Student: The target is a TNFR-Cys domain-containing protein from an unclassified Ophiocordyceps.

Target sequence: MIKSLVLLAATATQALSCSPFPCPASYGSCNKCIQHSGRTFALSRSLCGDYSESKCQRVYSGGSGLCADGCNLCICTAHGLATTEKRCLAYNYGECVRRRGLGLWDCGNGKCTCTECGIGFAV

Starting binder: MLYKLERENYVLRISPSKDDDDNVLVVLESKKEDMKLKVEVPESELEKVMKKYKKNFAKILKEVFGLDDEEIKELYEELFKFLEKLNQ

Computed backbone of the complex, before any changes:
């Protein structure tokens, strides 16, 4: 077990970027976040408790955008989250990259990226 | 059920919420595909919400539900007729 830990650390850094941790309190710590390309992305968009439009606005930049399921649209209102409800295909990283590309893409008023852990929502 | 508007391509339903006695549940169902749009709001605030977020809803109606401008216009006209009655 030599300096192979240095290579494992480099590989593990990439794997650790896929190792979820609680999101910042400003986004809602009931959500899981990852580090990806030096940036924090949320893997979910729970409002963590009772609804409020201000919490919704923090999670959905501009008050609307792609829901956490990756296919429905969500709109923040003063009294609740308005959502579309259609059946989503299971997340597949290869399909996400094929459809969206490798970098950041617009997911409403915010930015998203494909990750091996799911769609990452820029925090 | 408090209100139902049924057309060729959609059904709009407004019903009392099961979770909160003061709230209503607004559901727009597509007849073209297995998809809905759901909004839960206090009954007293429904008209305000539908007015305030009209642009956001209209965008979903057009881009996701595939409704044309005339369908969206008629939906809003009929909904606001009902809401005027509801607020009296």

Tutor: All structures and effects on binding here are computed, from a prediction model's assessment of the interface, rather than measured.

Student: Binder K52, in the first helix, only grazes target E53. What happens to affinity with K52->R?

Tutor: Predicted affinity holds steady, so the starting design remains our reference, the best so far. Arginine forms a salt bridge with E53, but that brings no clear benefit.

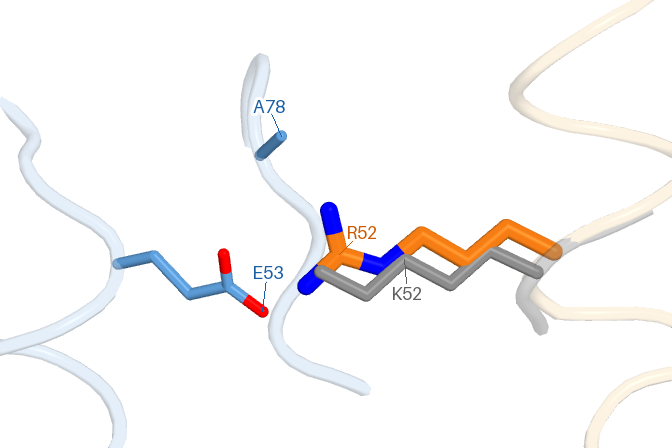
K52->R is shown with target E53 and A78, with the old side chain gray, the new one orange and target residues blue. Each close-up shows one of several predicted models, with close polar atoms joined by dashes; the text goes by what most predictions agree on, which may be fewer bonds.

Student: V39, on the binder's fourth strand, rests against target A82. Does V39->A reduce affinity?

Tutor: Yes, the prediction is a sharp reduction, with no reliable binding arrangement, so we keep valine. Alanine has two fewer methyl groups and probably leaves a gap against the small A82.

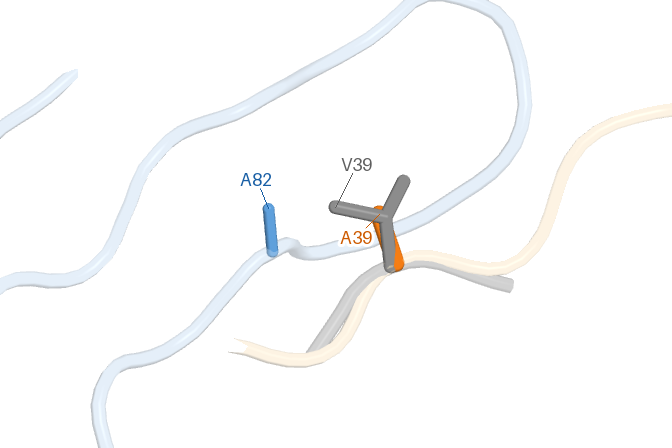
V39->A is shown with target A82.

Student: Binder D34, in a loop, brushes target E85, K86 and R87, while K36 forms a backbone hydrogen bond with E85. Suppose D34->N and K36->Q were both present. Would this be a poorer binder?

Tutor: Yes, a much poorer one in the model, which cannot place it with confidence. Both are dropped. Glutamine can still make the backbone bond, but each mutation removes a charge near oppositely charged target residues. That may matter, though neither can be blamed individually.

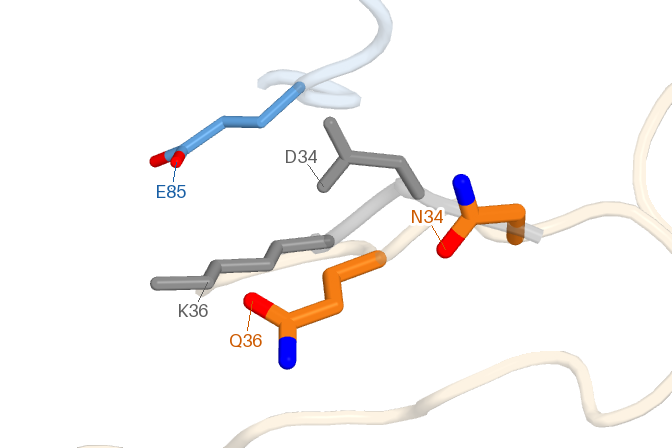
D34->N and K36->Q are shown with target E85.

Student: F57, in the binder's first helix, lies against target I75 and A82. Could F57->L cost some grip?

Tutor: Yes, the predicted grip loosens greatly, and no dependable complex emerges. Leucine is hydrophobic too, but probably cannot fill the space of the broad phenyl ring. F57 stays.

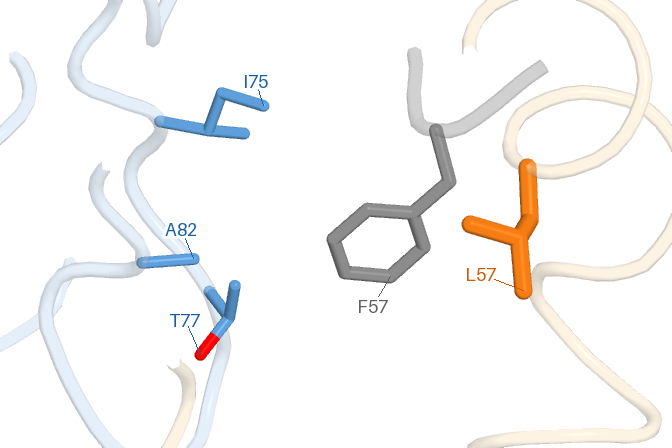
F57->L is shown with target I75, T77 and A82.

Student: Binder V41 sits in the loop after the fourth strand, against target H79. What affinity change is expected for V41->P?

Tutor: A predicted increase, making this variant the reference. Proline only skims H79, while binder M35 gains contact with target T84. Since proline restricts the backbone, it may help by holding the loop in a suitable shape.

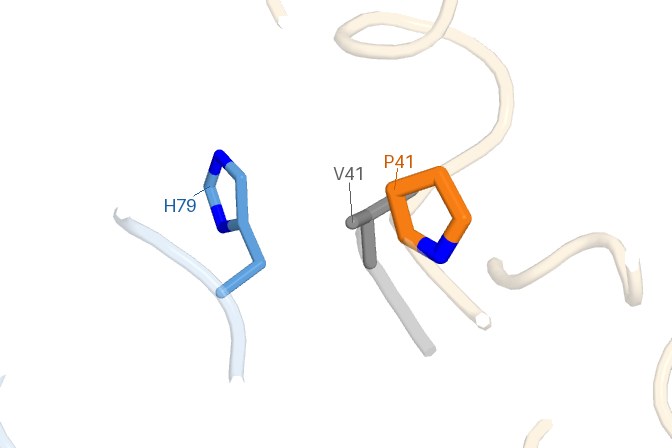
V41->P is shown with target H79.

Student: I60, in the binder helix, nestles against target L73, I75 and T84. What does I60->L do to affinity?

Tutor: Computed affinity falls steeply and the binding position becomes uncertain, so isoleucine stays. The two residues are the same size but branch at different carbons, which suggests this largely hydrophobic patch is particular about shape.

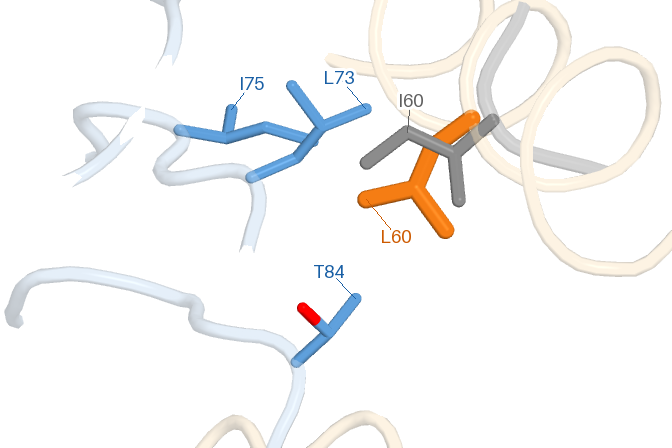
I60->L is shown with target L73, I75 and T84.

Student: Binder L37, on the strand, contacts target T83 and T84, and P42, in the loop, contacts H79. Do L37->Q and P42->Q together reduce affinity?

Tutor: Yes, heavily, according to a prediction that finds no convincing fit. Neither is kept. The first puts a polar amide where a hydrocarbon packed, and the second frees a constrained backbone. Either or both could be responsible.

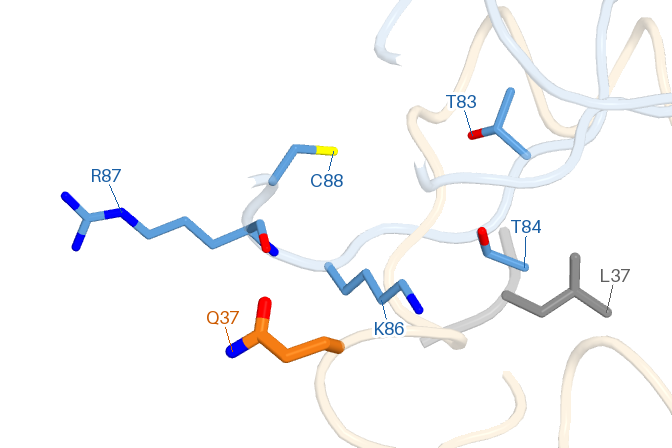
L37->Q is shown with target T83, T84, K86, R87 and C88, with the variant overlaid on the earlier design's pose.

Student: Y53, in the binder helix, lies against target E53 and T77 and hydrogen bonds to E53 and the backbone of A78. Would Y53->F make a poorer binder?

Tutor: Yes, a far poorer one is predicted, without a trustworthy pose, so tyrosine stays. Phenylalanine lacks only the hydroxyl, suggesting that a wholly nonpolar ring sits badly beside these polar groups.

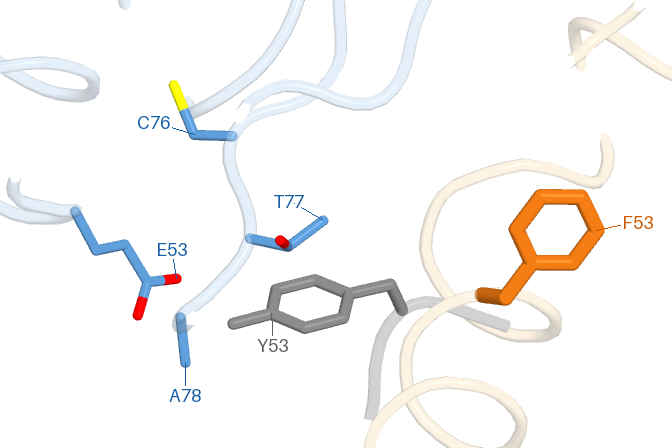
Y53->F is shown with target E53, C76, T77 and A78, with the variant superimposed on the earlier design's pose.

Student: Back at binder K52, with its faint contact to target E53, could K52->L cost some grip?

Tutor: Yes, the modelled grip weakens drastically, leaving no well-defined complex. We retain lysine. So light a contact hardly explains this, but since arginine is tolerated, a positive or at least polar side chain may be needed near E53.

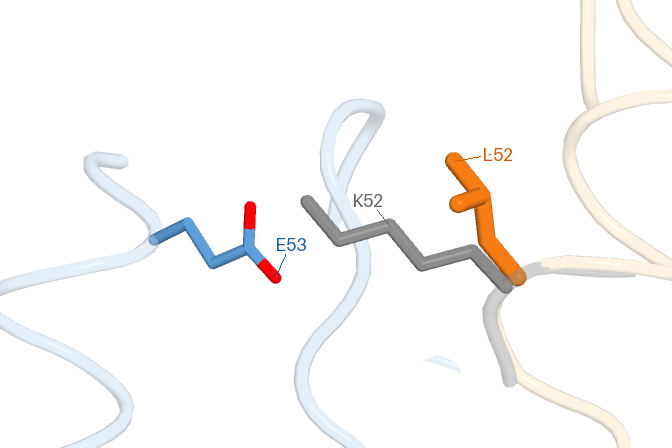
K52->L is shown with target E53.

Student: Binder K38 pairs its backbone with target T83, and its side chain lies along E85 in a salt bridge. What change is expected from K38->H?

Tutor: A large predicted decrease, with the binder's placement unresolved, so it is discarded. Histidine is shorter and mostly uncharged at neutral pH, and probably cannot sustain the salt bridge.

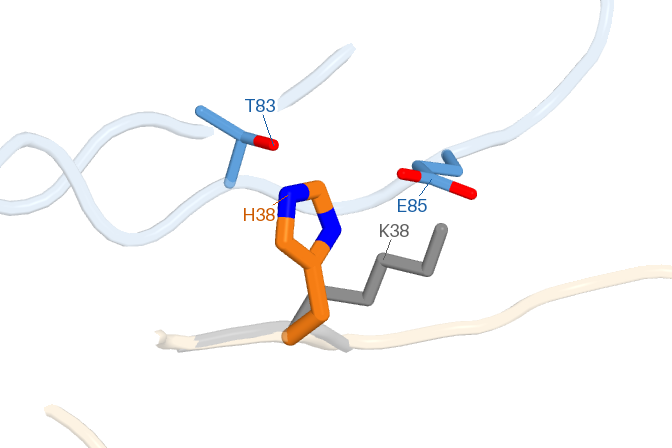
K38->H is shown with target T83 and E85.

Student: N56, in the binder helix, touches target I75. What happens to affinity when N56->T is introduced?

Tutor: Predicted affinity rises, and this becomes the reference. Threonine still meets I75, and its methyl group may suit that hydrophobic neighbor better than an amide does. The contacts alone don't explain the gain, as binder M35 loses target T84, L37 loses T83, and F57 loses I75.

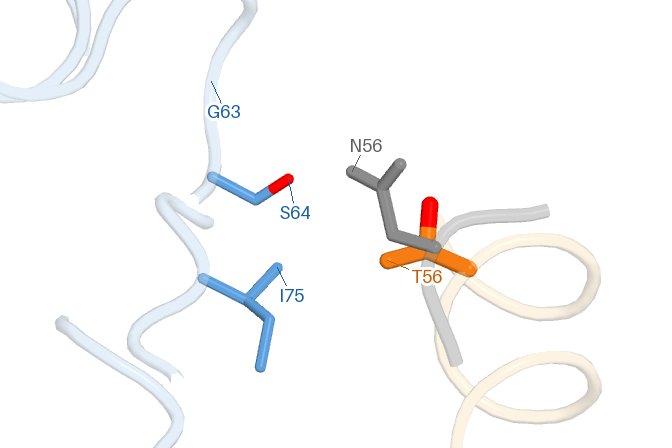
N56->T is shown with target G63, S64 and I75.

Student: With T56 in place, binder Y53 still contacts target T77 and hydrogen bonds to E53 and the A78 backbone. Does Y53->F reduce affinity in this setting?

Tutor: Yes, the computed loss is again severe, with no credible docking, and we leave it out. The repeat supports the idea that this site needs some polarity on the ring.

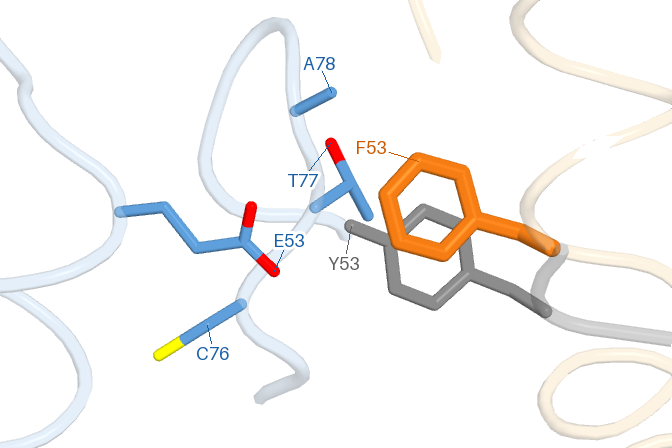
Y53->F is shown with target E53, C76, T77 and A78.

Student: Binder K52 still only brushes target E53. Suppose K52->R were added to this reference. Would it bind more poorly?

Tutor: No, it is predicted to bind about as well as before, and the reference is unchanged. This time arginine also just grazes E53. It ties with lysine whether or not a salt bridge forms, so general charge may matter more than that particular bond.

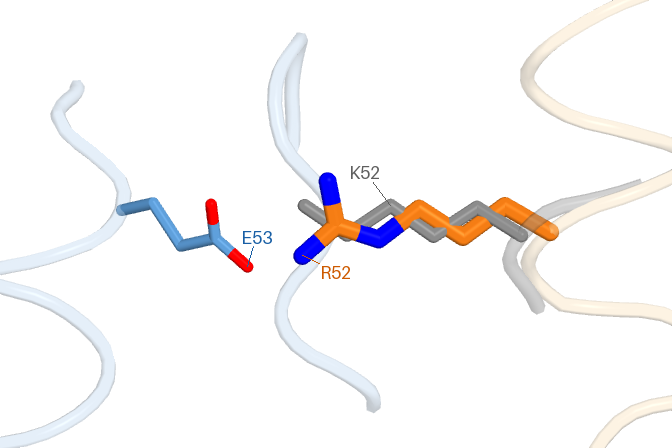
K52->R is shown with target E53.

Student: M35, on the binder strand, leans on target K86. Could M35->Q cost some grip?

Tutor: No, the predicted grip stays much as before, so methionine remains. Glutamine keeps the K86 contact, suggesting that a flexible chain of similar length serves here even when polar.

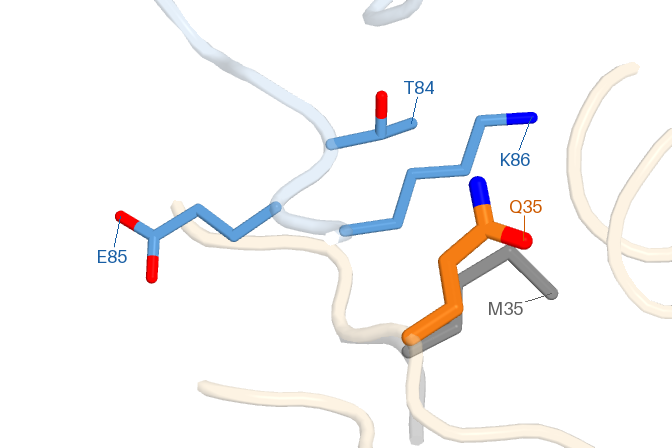
M35->Q is shown with target T84, E85 and K86.

Student: What change is expected for Y53->H, given binder Y53's contact with target T77 and its hydrogen bonds to E53 and A78?

Tutor: An increase in computed affinity, giving us a new reference. Histidine keeps the T77 contact but makes neither hydrogen bond, so those bonds are evidently dispensable in the model. Tyrosine and histidine both offer a ring with polar character, which phenylalanine lacks. The contacts don't reveal why histidine does better.

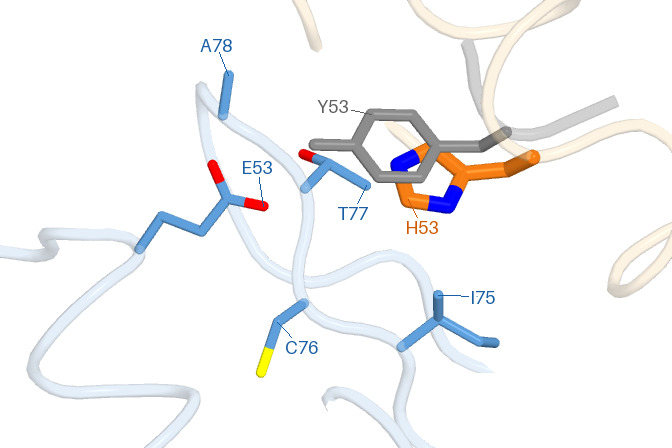
Y53->H is shown with target E53, I75, C76, T77 and A78.

Student: Binder F57 now rests just on target A82. What happens to affinity with F57->H?

Tutor: It is predicted to plunge, and the model settles on no firm pose. Phenylalanine stays. Histidine offers a smaller, polar ring, and together with the leucine result, this suggests the site needs both bulk and hydrophobicity.

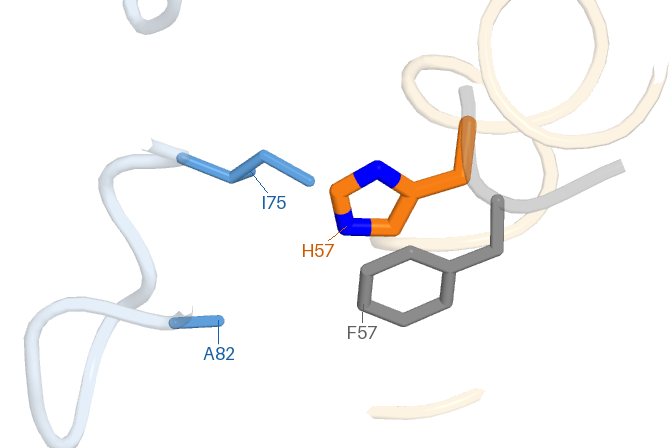
F57->H is shown with target I75 and A82.

Student: Binder K36 has its backbone bond to target E85, while K38 has one to T83 and packs against E85 in a salt bridge. Do K36->R and K38->R together reduce affinity?

Tutor: No, they raise predicted affinity, and both are carried forward. R38 preserves all of lysine's contacts, while R36 keeps its backbone bond and adds a second salt bridge to E85. Two long, positive side chains plausibly suit that glutamate, although we cannot divide the credit between them.

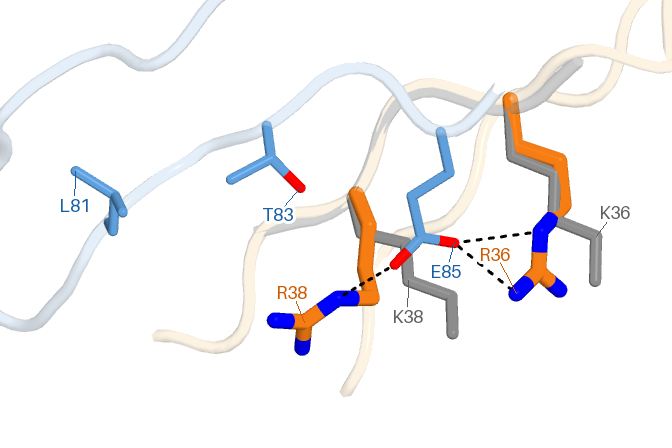
K36->R and K38->R are shown with target L81, T83 and E85.

Student: Which design is best overall?

Tutor: That last variant, combining K36->R, K38->R, V41->P, Y53->H and N56->T. It is predicted to bind far better than the start, with a confidently modelled interface.

Final binder: MLYKLERENYVLRISPSKDDDDNVLVVLESKKEDMRLRVEPPESELEKVMKKHKKTFAKILKEVFGLDDEEIKELYEELFKFLEKLNQ

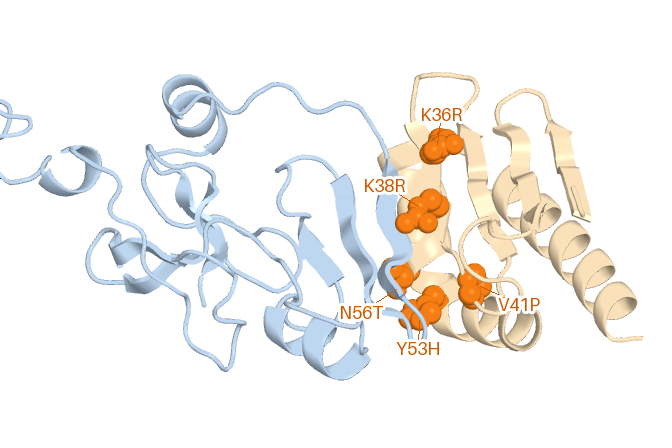
The whole final complex is shown with the target pale blue, the binder pale orange and the side chains that differ from the start as orange spheres.

Student: What does this target want from a binder?

Tutor: The predictions favor a strand that pairs its backbone with target T83 and E85, with long, positive side chains at binder positions 36 and 38 reaching E85. They also favor closely fitted hydrophobic residues: binder V39 and F57 against target A82, and I60 against L73 and I75, with T56 also meeting I75.

Around that core, they favor a polar ring at binder 53, preferably histidine, against target T77, and lysine or arginine at 52, where lysine forms a salt bridge with target E53 in the final model. Proline suits binder 41, beside the P42 and E45 contacts with target H79. Position 35 accepts methionine or glutamine against target K86.

They argue against shrinking V39, reshaping I60, swapping F57 for something smaller or more polar, placing histidine at 38, or making 52 or 53 wholly nonpolar. Binder D34, P42 and L37, which packs against target T84, are safest left alone, though each was changed only as part of a pair.